The target is McHr, from Suttonella.

Target sequence: MTSVKITRDFIEWDNDLLSVKVEDIDHQHQQLIDIINQLCKAILTRTAPQEIPEILENLEMYTVAHFSTEEALMRIFGYQEYEKHKLQHDELVSQLQSVRLKLAQGEHHVNSDLLLYLKDWLVQHIMRSDKQLGSFLEKQGIGKNKPWYKRIF

Starting binder: MTREEIREILRLAERDKENISEEQIKELEEVHRFLVKKFKEQGNPDVEKEFYKQAAAFLNALLDFKEGNPKEKALAVLRMVTNARFMLALV

Co-folded model of the target and the binder:
């Protein structure tokens, strides 16, 4: 019997699929996943619709901070694909800001289509762009036993 | 540098972000360096990853400031102030 509680998260961490081999970046990706899963629960169970704006705010804030960390690493270490990678980051942030603005204006587009967009975007971005960044950072000596901030600070 | 002095530097930078002076940018950079040094000397390891995430985000915003047009510069200042406030809270 499937539990009457949701026992599977909307996005499940799969280390083989999603790890970029940089522990701190993997942790931040897992935090983003956790926030998206919170949003999914709030939307699908309708437990407290007033919580959705706060969850979206947290998602945007954490996304911006996470992207800023990656962008700093890319710029400091001279990652050749920085501009292309940043354009992908800017696209998601713009979408989150647009969703939050529309919600504040009373437009109700916070639904399952948004959830699918966020999941697809995040998974594809990690698998394609962030794995490439992770490989690059590994070559810079960042990873298992040497966190990136020890190299910078 | 005291916590009160840092808070005032950050408040004035936020107030003045649309017309920030060269001296105020130098003060923001000095706040950043001071907070990193203080964290390295006395910081709580339990918040180390969060602290350095904010410290790196500040550097990214500083680069955006140096490269940006006036609107982008003002946004970058707000981001630097925000990052520094989080860093201050974690020290």
């Amino acid at each position: 019997m499937t539990s009457v509680k949701i026992t599977r998260d909307f996005i499940e961490w799969d280390n083989d699929l999603l790890s970029v081999k940089v522990e701190d970046i993997d942790h931040q990706h897992q935090q983003l996943i956790d926030i998206i899963n919170q949003l999914c629960k709030a939307i699908l169970t309708r437990t407290a619709p007033q919580e959705i704006p706060e969850i979206l705010e947290n998602l945007e804030m954490y996304t911006v901070a996470h992207f800023s960390t990656e962008e700093a690493l890319m710029r400091i270490f001279g990652y050749q694909e920085y501009e292309k990678h940043k354009l992908q980051h800017d696209e998601l942030v713009s979408q989150l800001q647009s969703v939050r603005l529309k919600l504040a204006q009373g437009e109700h587009h916070v639904n399952s289509d948004l959830l699918l967009y966020l999941k697809d975007w995040l998974v594809q971005h990690i698998m394609r762009s962030d794995k490439q960044l992770g490989s690059f950072l590994e070559k810079q000596g960042i990873g298992k036993n040497k966190p990136w901030y020890k190299r910078i600070f | 540098m005291t916590r009160e002095e840092i808070r005032e530097i950050l408040r004035l930078a936020e107030r003045d972000k649309e017309n920030i002076s060269e001296e105020q940018i130098k003060e923001l950079e000095e706040v950043h360096r001071f907070l990193v040094k203080k964290f390295k000397e006395q910081g709580n390891p339990d918040v180390e990853k969060e602290f350095y995430k904010q410290a790196a985000a500040f550097l990214n915003a500083l680069l955006d400031f140096k490269e940006g047009n006036p609107k982008e510069k003002a946004l970058a200042v707000l981001r630097m102030v925000t990052n520094a406030r989080f860093m201050l809270a974690l020290v």

Every structure and every effect on binding described here is computed rather than measured.

With E48S/L59F, the binder is predicted to hold the target far less tightly. In the starting design, binder E48 hydrogen-bonds to target Y149 and binder L59 rests against target F153. Serine may be too short and phenylalanine too bulky, but the model cannot place this candidate reliably, and the two effects cannot be separated.

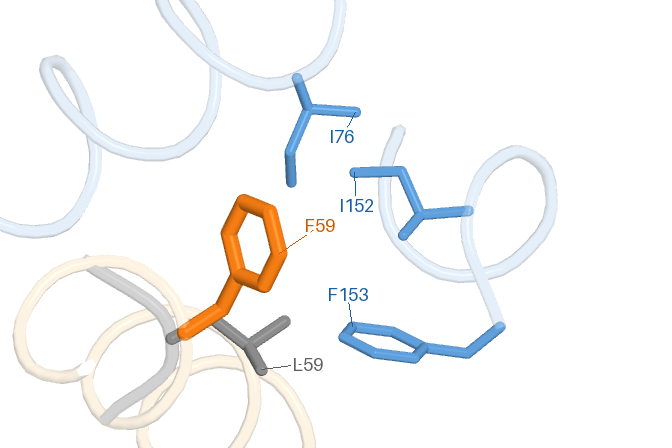
L59F near target I76, I152 and F153, with the old side chain gray, the new one orange and target residues blue. The close-ups each come from a single predicted structure, whose polar contacts are dashed; the text counts only contacts that most of the models share.

The thing to know about N60L is that it leaves the predicted interaction about as strong. Leucine on binder helix 3 gives up the asparagine's hydrogen bonds to target E71 and R75, and lies against A72 and R75. The binder shifts, and its R79 gains a salt bridge to target E71, which may offset the loss. The parent sequence keeps N60.

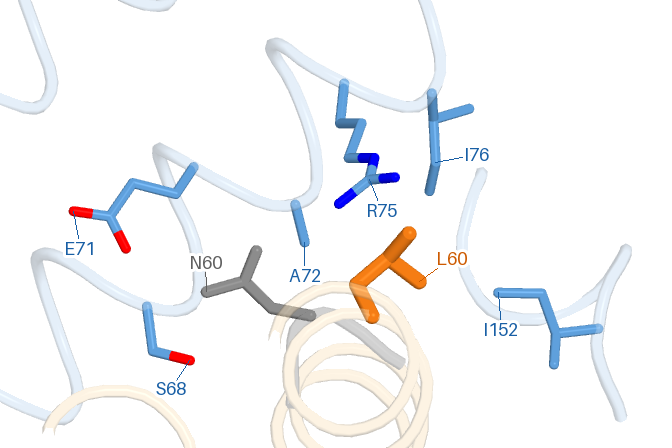
N60L among target S68, E71, A72 and R75.

Given E48R/L63T, the model expects greatly diminished binding. One replacement reverses the charge beside target Y149, and the other shortens a side chain that leans on target R75. No dependable complex emerges, and either could be responsible.

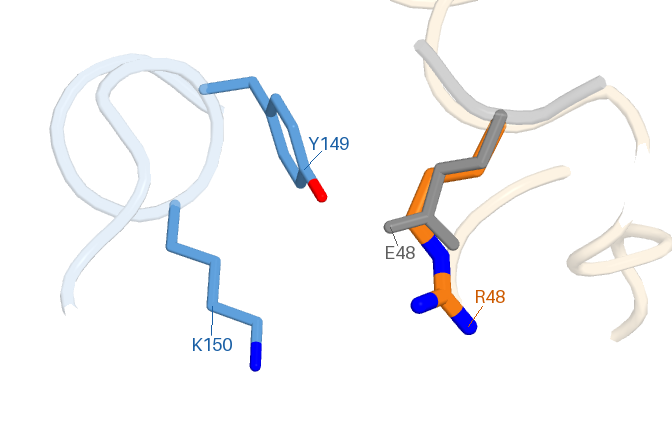
E48R beside target Y149 and K150.

Candidate L63M/E67Y behaves in the model as a severely compromised binder. Methionine preserves the contact with target R75, whereas tyrosine loses the glutamate's salt bridge to that residue and finds no lasting partner. The missing charge pair is a plausible cause, though neither replacement is tested alone.

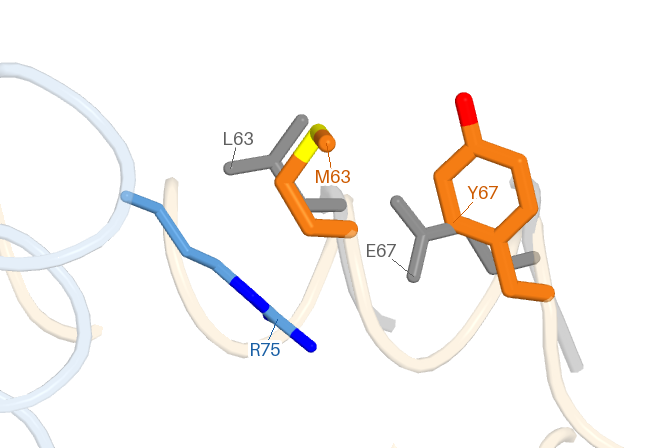
L63M/E67Y beside target R75.

With Y52F/A55L, the binder is predicted to bind far more tightly. Both helix 3 positions keep their partners: F52 meets target Y149 and F153, and L55 meets F153. Removing a hydroxyl and enlarging a nonpolar side chain probably suits this aromatic patch, although the credit belongs to the pair. The binder also shifts, bringing its K53 against target W148 and its A57 against target S68, while its E48 and N60 lose hydrogen bonds to target Y149 and E71, respectively. This candidate becomes the parent sequence.

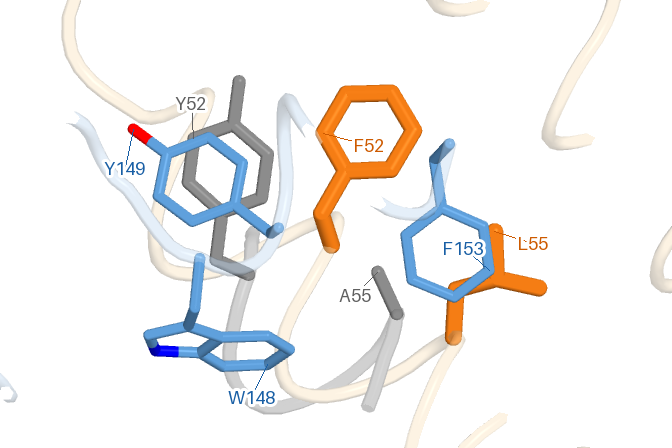
Y52F/A55L with target W148, Y149 and F153.

The thing to know about K49H/R79H is that it greatly weakens the predicted interaction. In the parent sequence, binder K49 forms a salt bridge with target D24, and R79, on binder helix 4, bridges to target E71 and D90. Histidine is shorter and mostly uncharged, so both sites probably lose their pairing, though the modelled complex is too uncertain to show it.

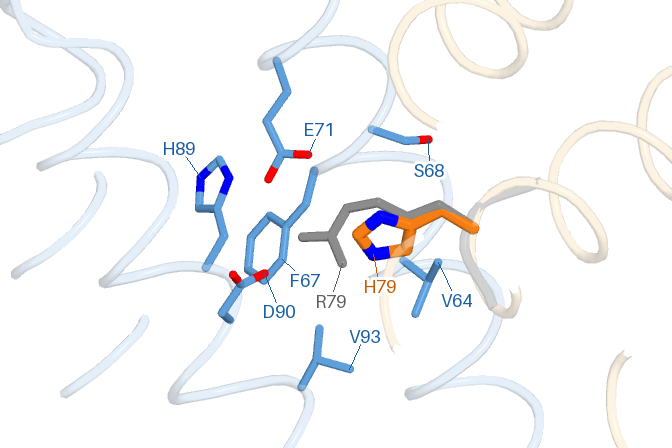
R79H overlaid on the parent pose, near target V64, S68, E71 and D90.

Given L78V, the model expects much poorer binding. L78, on binder helix 4, lies against target V64, and with valine the binder has no well-defined placement. A shorter side chain that branches close to the backbone may fit this contact poorly.

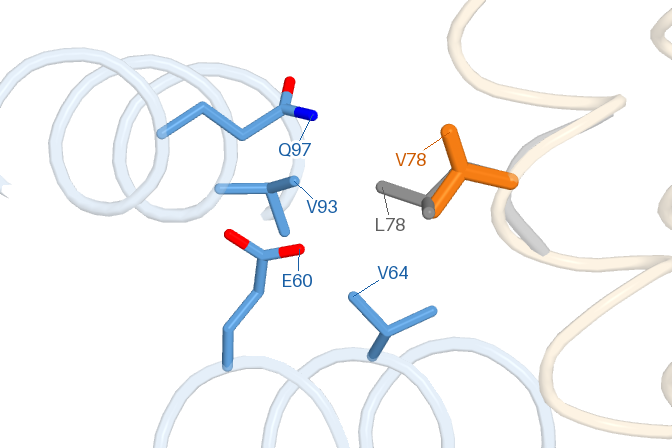
L78V overlaid on the parent pose, near target E60, V64, V93 and Q97.

Candidate L78M/F86Y also behaves as a badly compromised binder in the prediction. It changes the side chain at target V64 and adds a hydroxyl to a ring that nestles against target M61, Y62 and A65. Either could disturb the nonpolar fit, but no trustworthy structure distinguishes them.

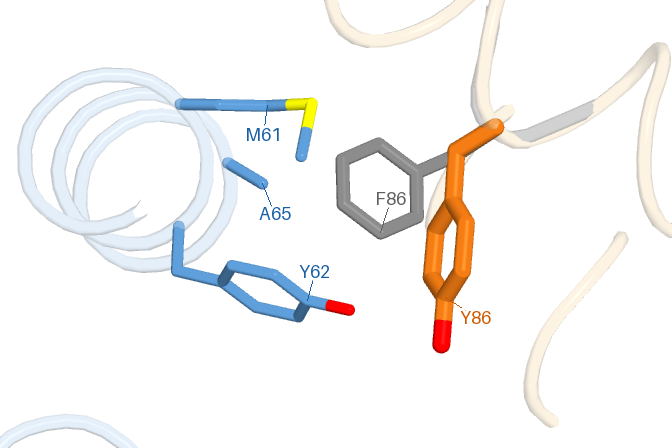
F86Y overlaid on the parent pose, near target M61, Y62 and A65.

With A57S, the binder appears in the model to bind much less tightly and settles in no clear position. The alanine on helix 3 sits against target S68 and T69. Although these neighbours are polar, the spot may have little room for an added hydroxyl, and serine also supports a helix less well.

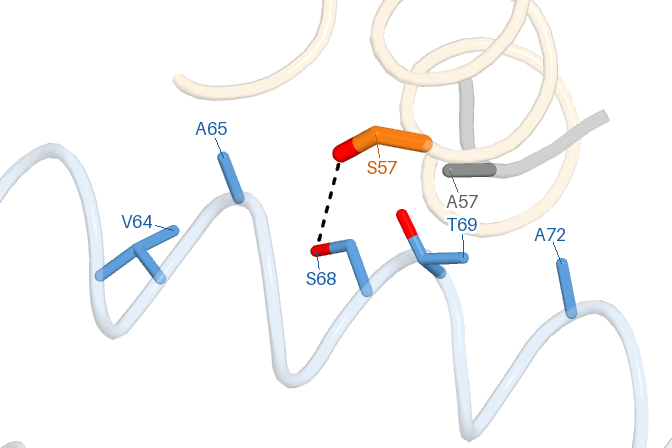
A57S near target A65, S68, T69 and A72.

The thing to know about R79E is that it sharply weakens the predicted interaction. A negative charge replaces the arginine that pairs with target E71 and D90. Repulsion is the likely reason that no convincing complex forms, and together with the histidine candidate this suggests a need for positive charge here.

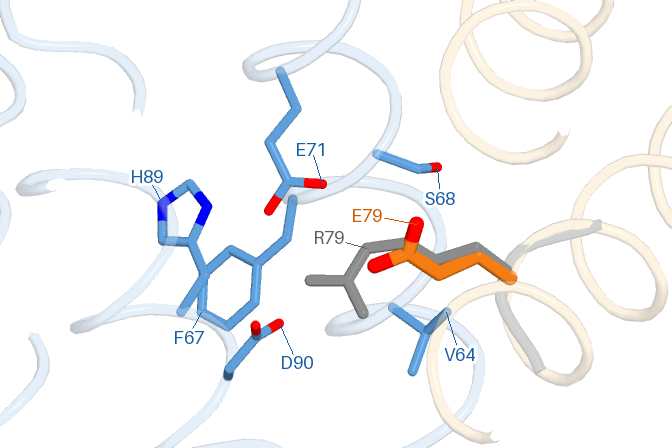
R79E overlaid on the parent pose, near target S68, E71, H89 and D90.

Given N83K, the model expects greatly reduced binding. The asparagine on binder helix 4 hydrogen-bonds to target S68. Lysine is longer and charged, and may be unable to use the same space, although its placement is too doubtful to confirm this.

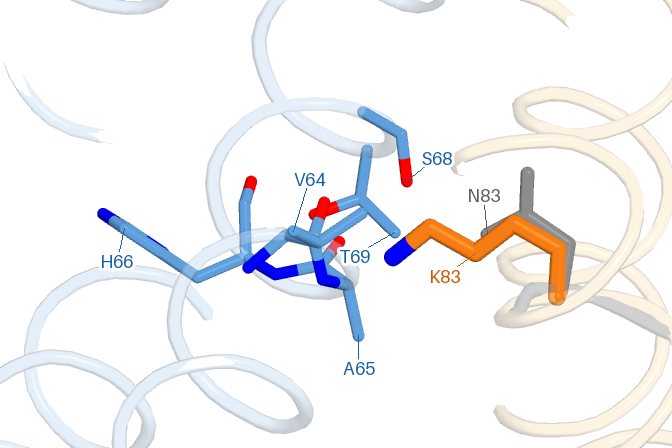
N83K overlaid on the parent pose, near target V64, A65, S68 and T69.

Candidate L78I behaves computationally as a far poorer binder, with no secure docking position. Isoleucine matches leucine in size and hydrophobicity but, like valine, branches near the backbone. The contact with target V64 therefore seems to depend on shape, or on leucine's greater ease in a helix.

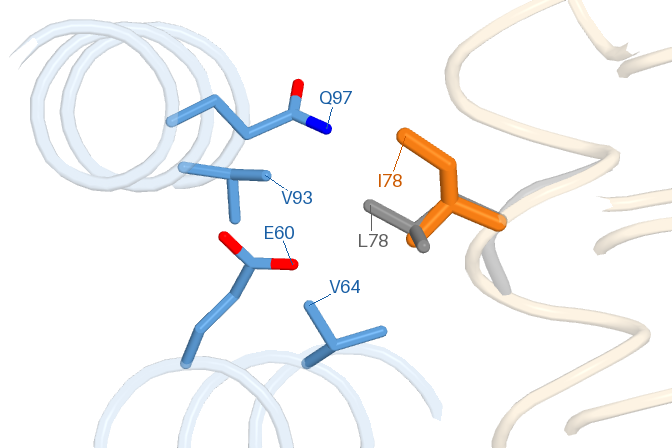
L78I overlaid on the parent pose, near target E60, V64, V93 and Q97.

With K71P, the binder is predicted to bind far less tightly and cannot be positioned with assurance. The lysine only grazes target S94, so the contacts do not explain the result. Proline may instead distort the backbone of binder helix 4.

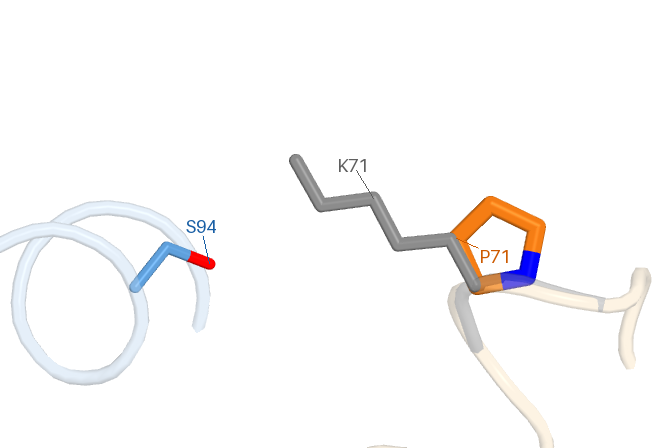
K71P overlaid on the parent pose, near target S94.

The thing to know about Q54R is that it strengthens the predicted interaction. The glutamine on helix 3 merely brushes target A65 and T69, whereas arginine lies against A65 and hydrogen-bonds to its backbone. Greater reach seems to turn a marginal contact into a useful one. Elsewhere, binder D64 gains contact with target Y82, and binder R79 loses contact with target S68. R54 joins the parent sequence.

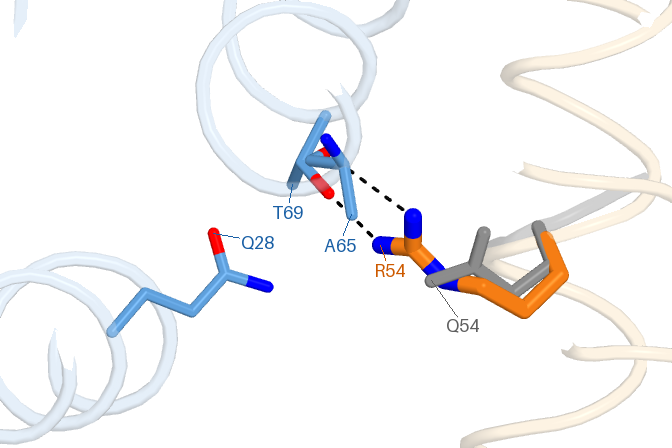
Q54R near target Q28, A65 and T69.

Given D64V, the model expects greatly diminished binding. The aspartate on binder helix 3 forms a salt bridge with target R75 and a hydrogen bond with target Y82, while valine keeps only a contact with target K86. Binder K53, N60 and T82 lose contacts as well. The polar links evidently outweigh any cost of placing an acid near target E71.

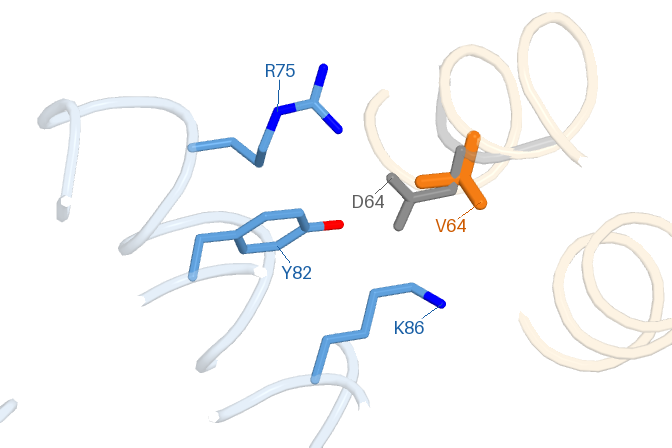
D64V with target R75, Y82 and K86.

Candidate K53Y behaves in the model as an improved binder. The lysine on helix 3 pairs with target D24 and touches W148. Tyrosine gives up the salt bridge but hydrogen-bonds to both, and also lies against target T69 and L73. A broad ring with a polar tip appears to suit this mixed surface, and binder K49 gains further contact with target D24. Y53 is carried into the parent sequence.

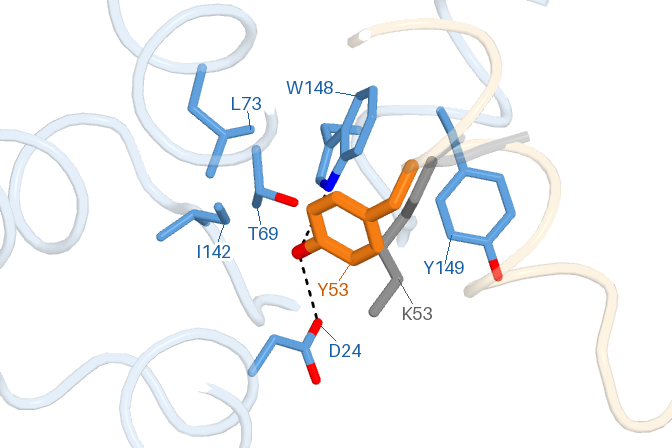
K53Y among target D24, T69, L73 and W148.

With L63K, the binder is predicted to bind about as tightly. Lysine rests against target R75 as leucine does, probably through its hydrocarbon stem, with no evident penalty for the like charge. The parent sequence retains L63.

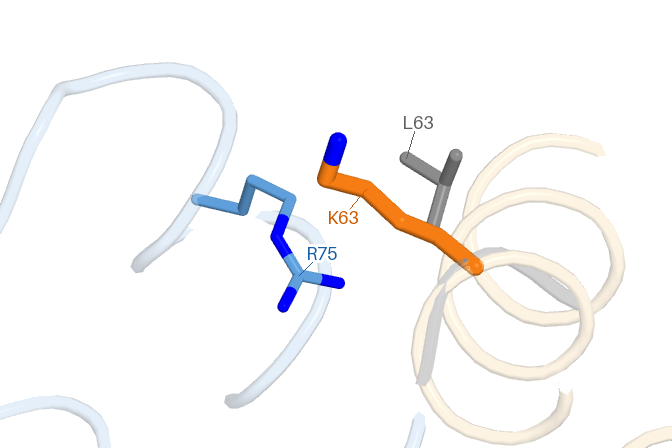
L63K beside target R75.

The best design carries Y52F/K53Y/Q54R/A55L. It is predicted to bind far better than the starting design, and its interface is modelled with confidence.

Final binder: MTREEIREILRLAERDKENISEEQIKELEEVHRFLVKKFKEQGNPDVEKEFFYRLAAFLNALLDFKEGNPKEKALAVLRMVTNARFMLALV

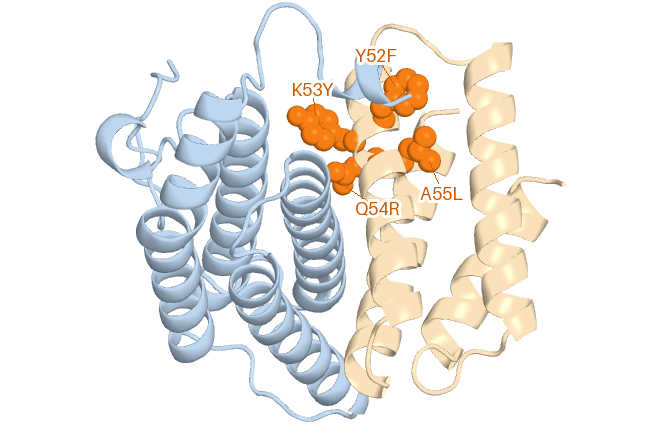
The final complex, with the target pale blue, the binder pale orange and the side chains that differ from the start as orange spheres.

The predictions favor a binder that meets this target with helices 3 and 4. On helix 3, nonpolar F52, L55, A56 and L59 cover the aromatic patch of target W148, Y149 and F153. Binder Y53 supplies a ring and hydrogen bonds at target D24 and W148, with K49 keeping a positive charge at D24. Binder R54 provides a long hydrogen-bond donor that, in the final complex, reaches target T69 and the A65 backbone. Position 57 is best left as a small alanine, and position 64 as an acid facing target R75 and Y82. Positions 60 and 63 are more forgiving, tolerating leucine and lysine, respectively, without predicted gain.

On helix 4, the predictions favor leucine at 78 against target V64, arginine at 79 for target E71 and D90, and asparagine at 83 for target S68, while binder T82 and F86 cover the surface around target M61 and A65. They argue against valine or isoleucine at 78, an acid at 79, lysine at 83, proline at 71, serine at 57 and valine at 64.